# Nanobody replacements against a bacterial toxin

The site on this bacterial toxin posed a problem of mixed chemistry: acidic and basic side chains lay among exposed hydrophobic groups, so a binder had to cover nonpolar surface while accommodating both kinds of charge.

Target: MGSYRLTQAADEDFENIFDYGIDTFGLAQALKYQNNLKQKFADIATNPLLYPAVEHIRPGYRRCVYESHAIYYVFDDLGVLIVRILGQQDPGTAF

Starting nanobody (VHH): QVQLQESGGGLVQAGGSLRLSCTTSGRTSNIITVSWFRQAPGEEREFVGAIMASSGATDYADSVKGRFTISRDNAKNTFYLQMNSLKTEDTAVYYCAALARDGDDRDEPSTYWGQGTQVTVSS

Predicted structure:
Amino acid sequence: MGSYRLTQAADEDFENIFDYGIDTFGLAQALKYQNNLKQKFADIATNPLLYPAVEHIRPGYRRCVYESHAIYYVFDDLGVLIVRILGQQDPGTAF
Amino acid sequence: QVQLQESGGGLVQAGGSLRLSCTTSGRTSNIITVSWFRQAPGEEREFVGAIMASSGATDYADSVKGRFTISRDNAKNTFYLQMNSLKTEDTAVYYCAALARDGDDRDEPSTYWGQGTQVTVSS
Repeated sequence: MGSYRLTQAADEDFENIFDYGIDTFGLAQALKYQNNLKQKFADIATNPLLYPAVEHIRPGYRRCVYESHAIYYVFDDLGVLIVRILGQQDPGTAF
Repeated sequence: QVQLQESGGGLVQAGGSLRLSCTTSGRTSNIITVSWFRQAPGEEREFVGAIMASSGATDYADSVKGRFTISRDNAKNTFYLQMNSLKTEDTAVYYCAALARDGDDRDEPSTYWGQGTQVTVSS
């Protein structure tokens, strides 16, 4: 119970966020943000229904906002799948 | 891949009831969520409700909560939308959509749509 996994695209999103954080804010801040995102993934996995459904964007998707990013996920009997981690821009361009 | 076909639409008087069916075929064990949407002429498509295939957990739009119920019959690979206390505002084409796994379990899932069924509520 409470497991999560990331899509290949979400792994790339996660890495890009970290790299951007290093370049813009430095390693210490990038590590803090990365760890907080990991904690948010764990929170989602513990309570997948806690965050709002965004059916109008994609059927079956839910969205958890953390700071400047939106975490899009789905869940099934295998657990939570983190599909994308996007900057708070129009999601239509990312999907 | 998954195919969906809606049925059960028709003409009904206000206050009446109607049950829509969403029959699924293909790789139906890969279905994660089935959602119902509706669209009236000249309006944007509106979320109605959804059911998680594995858990049976449901969620509904505020406009239909308490009047509409989503259920599943696993033996028939069919999802139902029971619509009670119908209002003229419920007139629309109703669509079912399925979110399904379509490959590697780390790939983004795919969305599949039915073709829609007309529901007309007369006063």

Numbering is sequential along each chain and follows no antibody scheme. All structures and binding changes came from computer predictions, with nothing measured experimentally. Each step modified the baseline, meaning the best design up to that point.

## Step 1: R106Q + E108K

With R106Q + E108K in CDR3, predicted binding was far weaker. Binder Arg106 had formed a salt bridge with target Asp11 and hydrogen bonds to the target backbone at Leu6 and Gln8. Binder Glu108 had paired with target Arg58, hydrogen-bonded to Tyr61 and rested against Val83. The variant could not be placed reliably, plausibly because charge pairing was disrupted.

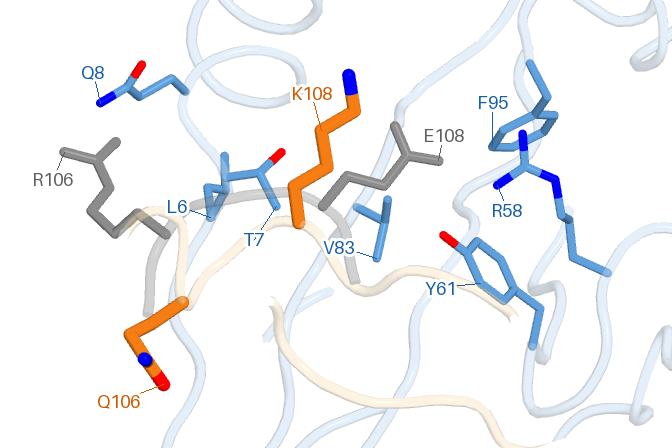
R106Q + E108K overlaid on the baseline pose near target Gln8, Arg58 and Tyr61, with old side chains gray, new ones orange and target residues blue. The close-ups each come from a single predicted structure, whose polar contacts are dashed; the text follows the consensus of the predictions, so the two can differ.

## Step 2: T111V

T111V in CDR3 ranked better and became the baseline. Threonine had lain against target Pro59, while valine also reached target Arg58, to which the backbone of binder Pro109 gained a hydrogen bond. A methyl in place of the hydroxyl probably suited the proline ring and the arginine's hydrocarbon stem.

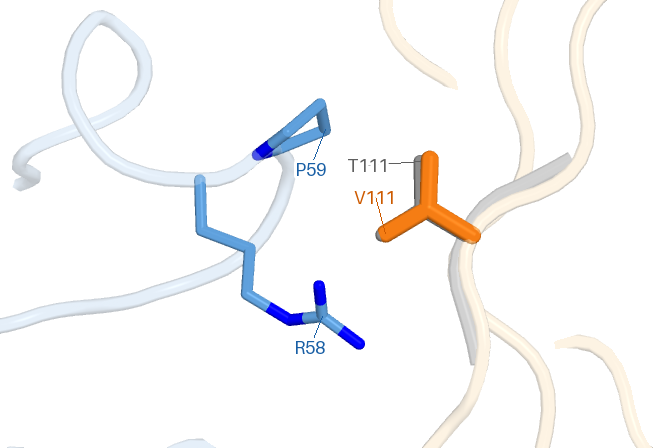
T111V beside target Arg58 and Pro59.

## Step 3: D105M

D105M in CDR3 left computed binding essentially unchanged and was not kept. Aspartate had only grazed target Arg5 and Leu81, and methionine found no consistent partner, suggesting that this side chain contributed little.

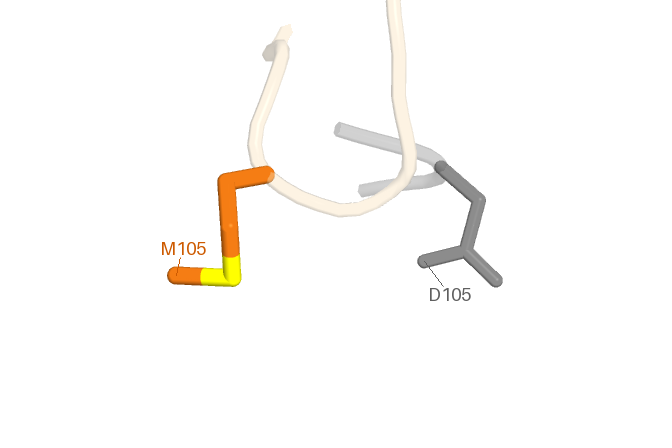
D105M with the old binder overlaid on the new pose and no target residue near enough to draw.

## Step 4: R106K + E108H

R106K + E108H ranked far worse. No dependable complex emerged to replace the one with salt bridges to target Asp11 and Arg58. Lysine retained arginine's charge but not its hydrogen-bonding geometry, and histidine removed a negative charge. Either could have been responsible.

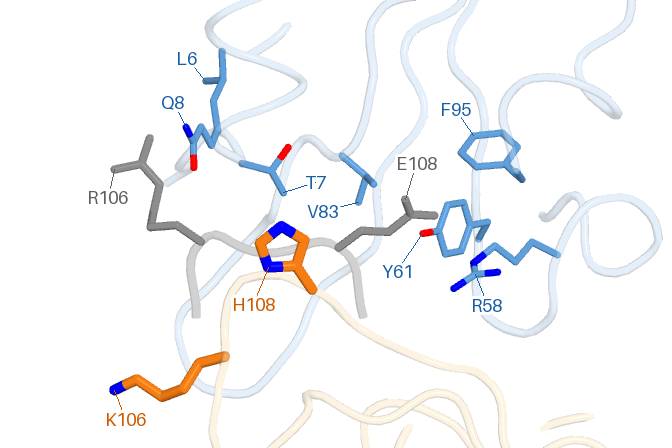
R106K + E108H overlaid on the baseline pose near target Leu6, Gln8, Arg58 and Tyr61.

## Step 5: M52Q + L99P

Computed binding went down sharply with M52Q + L99P. Binder Met52 in CDR2 had contacted target Phe75, and binder Leu99 in CDR3 had covered target Gly60, Tyr61 and Val74. The new binding mode was uncertain. Proline may have removed that packing or distorted the loop, though this step could not separate the replacements.

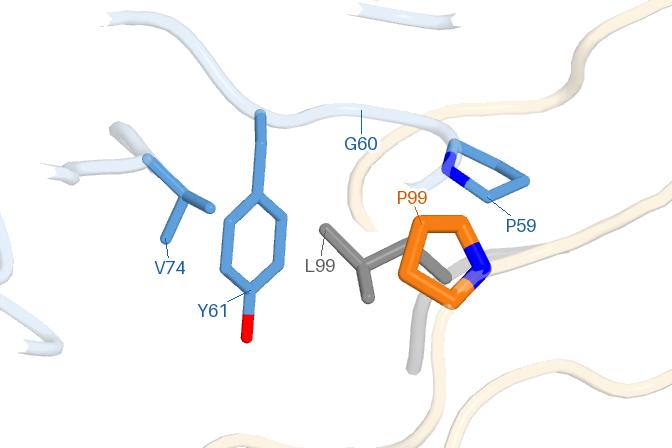
L99P overlaid on the baseline pose near target Gly60, Tyr61 and Val74.

## Step 6: M52Q + D107A

M52Q + D107A was predicted to be helpful, and both replacements were carried forward. Binder Gln52 preserved the contact with target Phe75 and added a hydrogen bond to its backbone, as an amide readily can. Binder Ala107, like the aspartate, merely brushed target Thr7 and Leu81. Binder Ile32, Ser54 and Ala57 gained contacts with target Val74, Asp76 and Leu49, respectively. Neither replacement could be credited alone, but L99P now looked the likelier cause of the preceding loss.

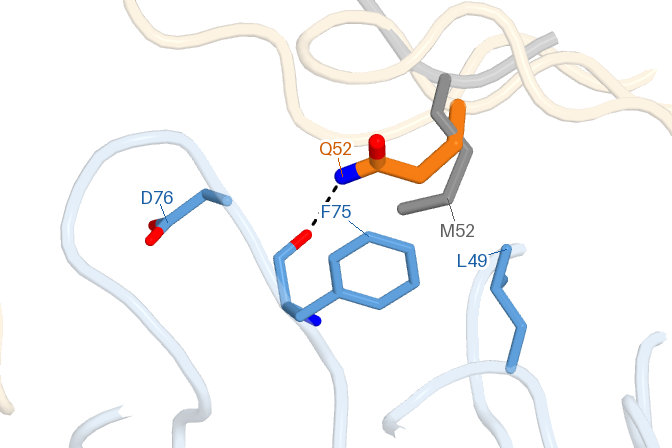
M52Q beside target Leu49, Phe75 and Asp76.

## Step 7: D105K

D105K was predicted to be harmless but offered no gain, so the baseline stood. The aspartate's backbone hydrogen bond to target Arg5 gave way to lysine packing against target Leu78, and binder Asp59 lost its salt bridge to target Arg62. These changes may have offset one another.

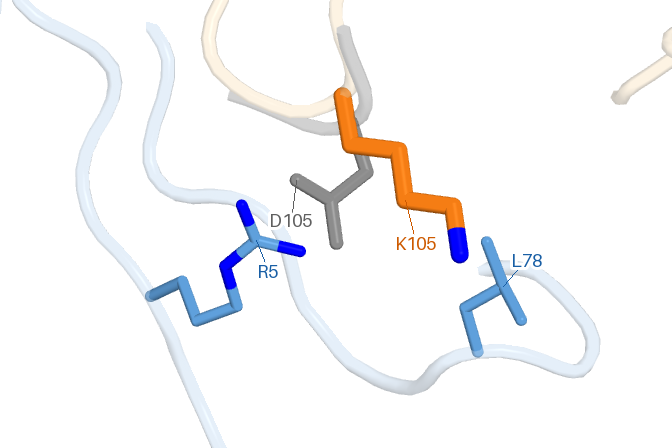
D105K near target Arg5 and Leu78.

## Step 8: S110L

S110L in CDR3 ranked about the same and was set aside. Serine and leucine both only skimmed target Arg58, so the added hydrophobic bulk apparently found little to cover.

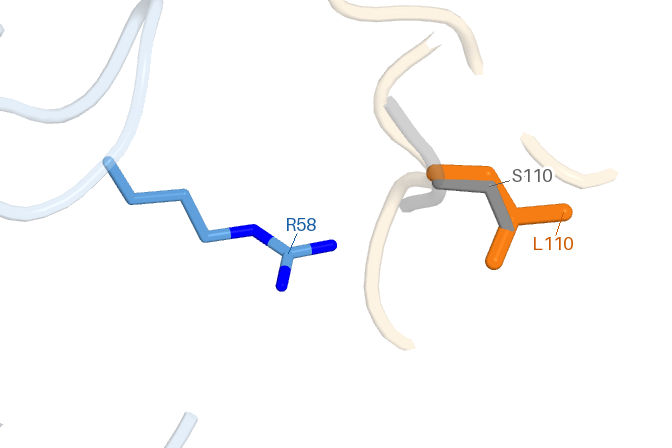
S110L near target Arg58.

## Step 9: Q52L

Predicted binding held steady with Q52L, and glutamine stayed in the baseline. Leucine lost the hydrogen bond to target Phe75 and touched that residue and target Leu49 only lightly. The neighboring contacts gained in step 6 also disappeared, so the contacts did not explain the unchanged ranking.

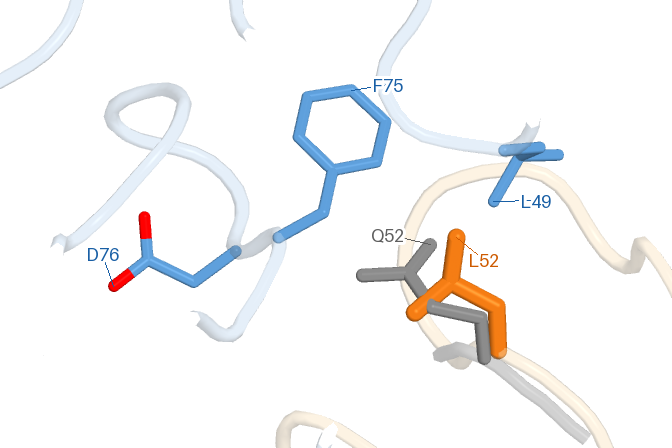
Q52L beside target Leu49 and Phe75.

## Step 10: Q52W

Q52W made predicted binding weaker. Tryptophan exchanged glutamine's hydrogen bond and packing for glancing contacts with target Glu55, Arg62 and Phe75. The same neighboring contacts vanished as with leucine, so the bulky ring was a likelier cause than those losses.

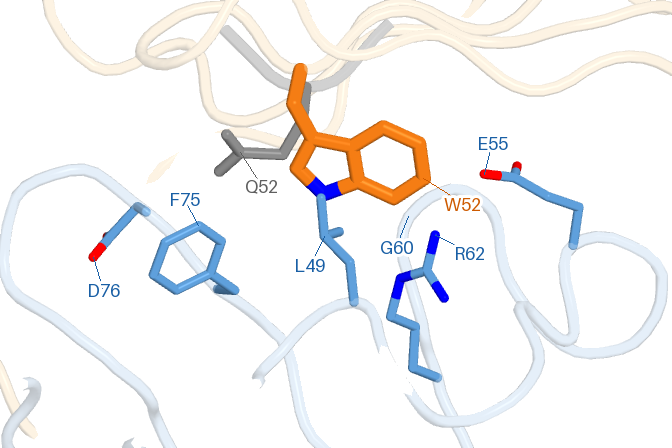
Q52W among target Glu55, Arg62 and Phe75.

## Step 11: S110Y

S110Y had no clear effect on the ranking and was not retained. Tyrosine, like serine, remained at the fringe of target Arg58, consistent with a peripheral position.

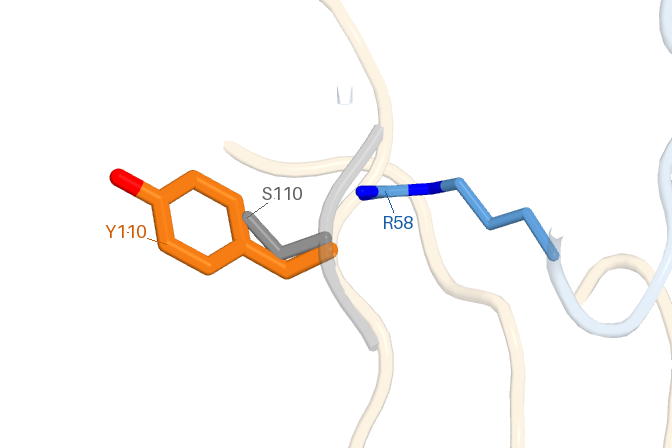
S110Y near target Arg58.

## Step 12: I32R + R106H

I32R + R106H was predicted to be very harmful. Binder Ile32 in CDR1 had rested on target Val74 and Asp76, but the variant's placement was unreliable. Arginine may have fitted poorly there, while the shorter, mostly neutral histidine probably could not replace binder Arg106 opposite target Asp11.

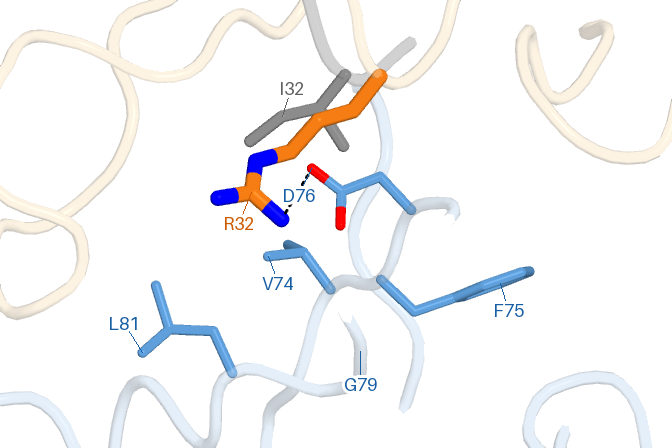
I32R near target Val74, Phe75 and Asp76.

## Step 13: L99F + R106H

The variant carrying L99F + R106H ranked far worse. Its pose was too uncertain to assign contacts. Phenylalanine might have crowded leucine's place against target Gly60, Tyr61 and Val74, but losing binder Arg106 could equally have explained the result.

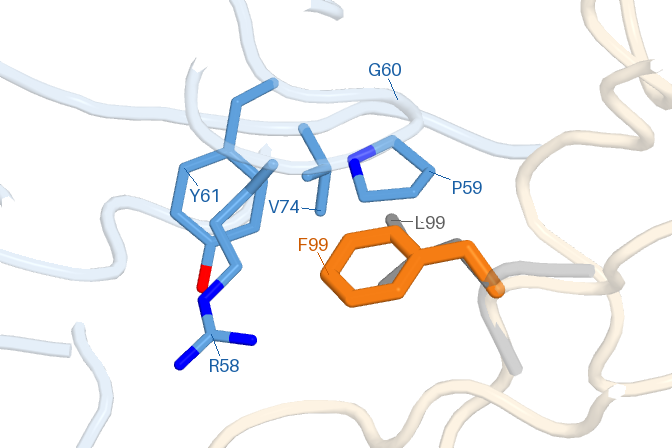
L99F beside target Gly60, Tyr61 and Val74.

## Step 14: A57T + L99G

After A57T + L99G, computed binding went down steeply. Binder Thr57 loosened alanine's contact with target Leu49, and binder Gly99 traded leucine's packing for a faint touch on target Pro59. The pose shifted, and contacts with target Asp77, Arg62 and Arg5 were lost. A gap left by leucine was a plausible cause, though not isolated.

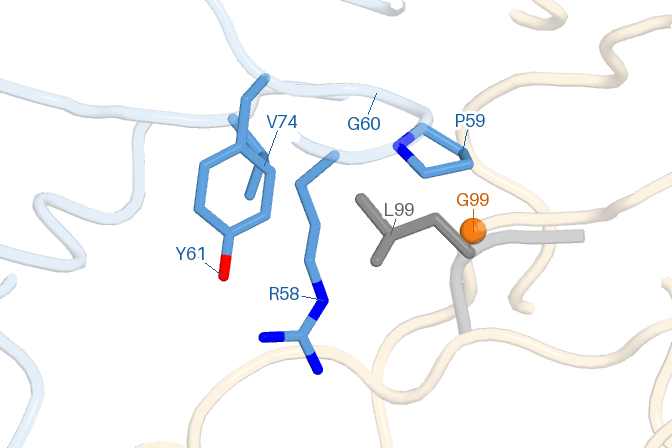
L99G near target Pro59, Gly60, Tyr61 and Val74.

## Step 15: I32N + E108L

I32N + E108L ranked worse. Binder Asn32 stayed against target Asp76 but exchanged packing on Val74 for a hydrogen bond to the Phe75 backbone. In this baseline, binder Glu108 had only packed against target Val83, and leucine made marginal contact with target Thr7, Ala9, Val83 and Arg84. Poorer packing at either position may have outweighed the new bond.

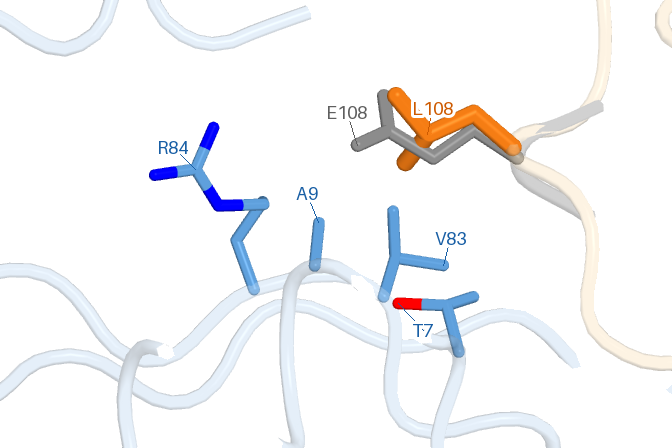
E108L among target Thr7, Ala9, Val83 and Arg84.

## Step 16: R101S + V111N

Predicted binding was much weaker with R101S + V111N in CDR3. Binder Arg101 had made a salt bridge to target Asp76 and leaned on Leu78, whereas serine had no lasting contact. Binder Asn111 kept valine's contact with target Pro59 and hydrogen-bonded to its backbone, but no longer covered target Arg58. Binder Asp105 also lost its backbone bond to target Arg5. Lost charge pairing and lost nonpolar contact could both have mattered.

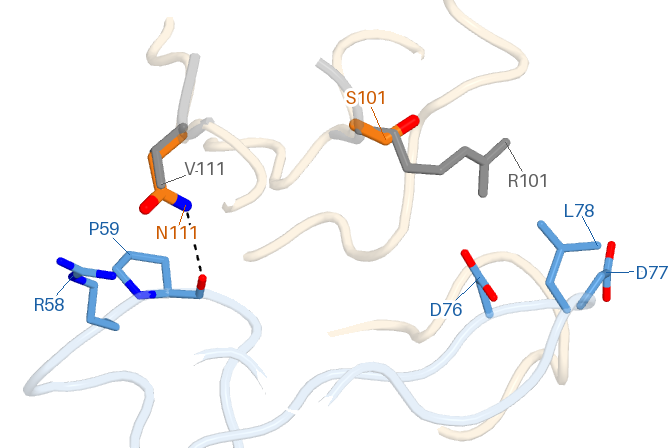
R101S + V111N near target Arg58, Pro59, Asp76 and Leu78.

## Step 17: I32V + S54D

I32V + S54D ranked far below the baseline. Binder Ile32 had contacted target Val74 and Asp76, and binder Ser54 in CDR2 had sat against target Asp76 and Asp77. No trustworthy pose remained. Repulsion between aspartates was a reasonable explanation, although the shorter valine may have contributed.

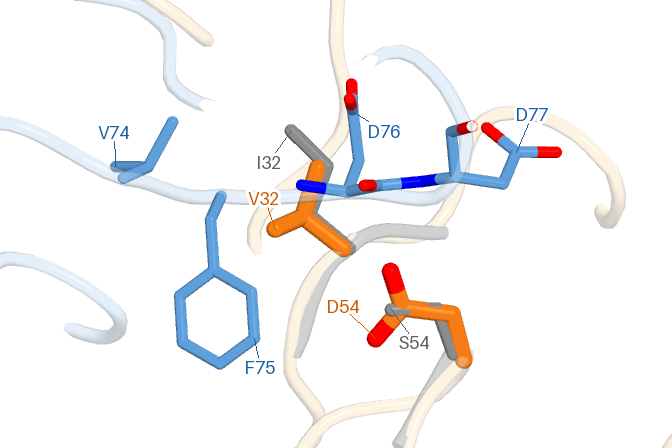
I32V + S54D overlaid on the baseline pose near target Val74, Asp76 and Asp77.

## Step 18: A50L + S54Y

Computed binding went up with A50L + S54Y in CDR2, and both were kept. Binder Leu50 contacted target Glu55, as alanine had, while binder Tyr54 retained contact with target Asp77 but not Asp76. Binder Gln52 moved its packing from target Phe75 to Leu49, and binder Ile32 and Ala57 released target Val74 and Leu49, respectively. The larger side chains may have filled space better, but the contacts gave no clear explanation.

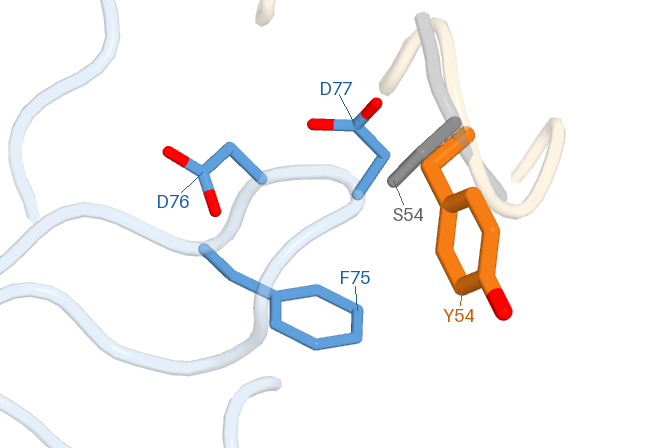
S54Y beside target Phe75, Asp76 and Asp77.

## Combined design: A50L + M52Q + S54Y + D107A + T111V

The best design overall carried the replacements from steps 2, 6 and 18. It ranked far better than the start, and its interface was modelled with confidence.

Final sequence: QVQLQESGGGLVQAGGSLRLSCTTSGRTSNIITVSWFRQAPGEEREFVGLIQAYSGATDYADSVKGRFTISRDNAKNTFYLQMNSLKTEDTAVYYCAALARDGDDRAEPSVYWGQGTQVTVSS

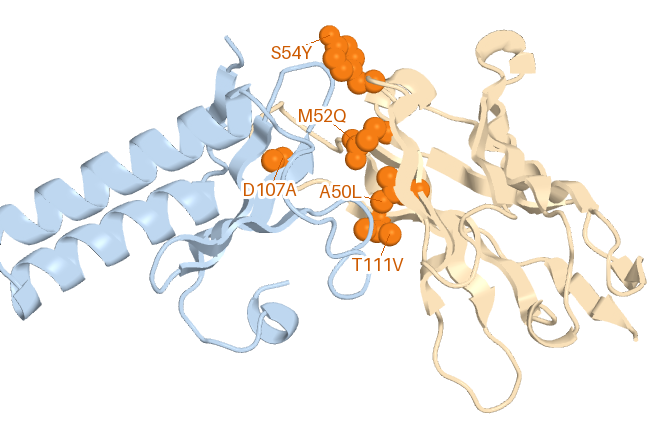
The final complex, with the target pale blue, the binder pale orange and side chains differing from the start as orange spheres.

## What this target wants from a binder

The predictions favored a nonpolar center: binder Leu99 against target Gly60, Tyr61 and Val74, with binder Val111, Phe37 and Trp113 around target Pro59. Around it they favored complementary charges, with binder Arg106 facing target Asp11, binder Glu108 facing target Arg58, and binder Arg101 facing target Asp76 and Asp77. Support for Leu99 and these charges came from paired replacements, so individual contributions remained uncertain.

Elsewhere on the binder, the predictions favored keeping Ile32, combining Leu50 with Tyr54, and placing a medium-sized glutamine or leucine at position 52. Binder positions 105 and 110 tolerated varied chemistry without benefit. The changes to avoid were tryptophan at 52 and, judging from paired replacements, disturbing Leu99, replacing the charge-paired CDR3 residues, or adding an acid beside target Asp76 and Asp77.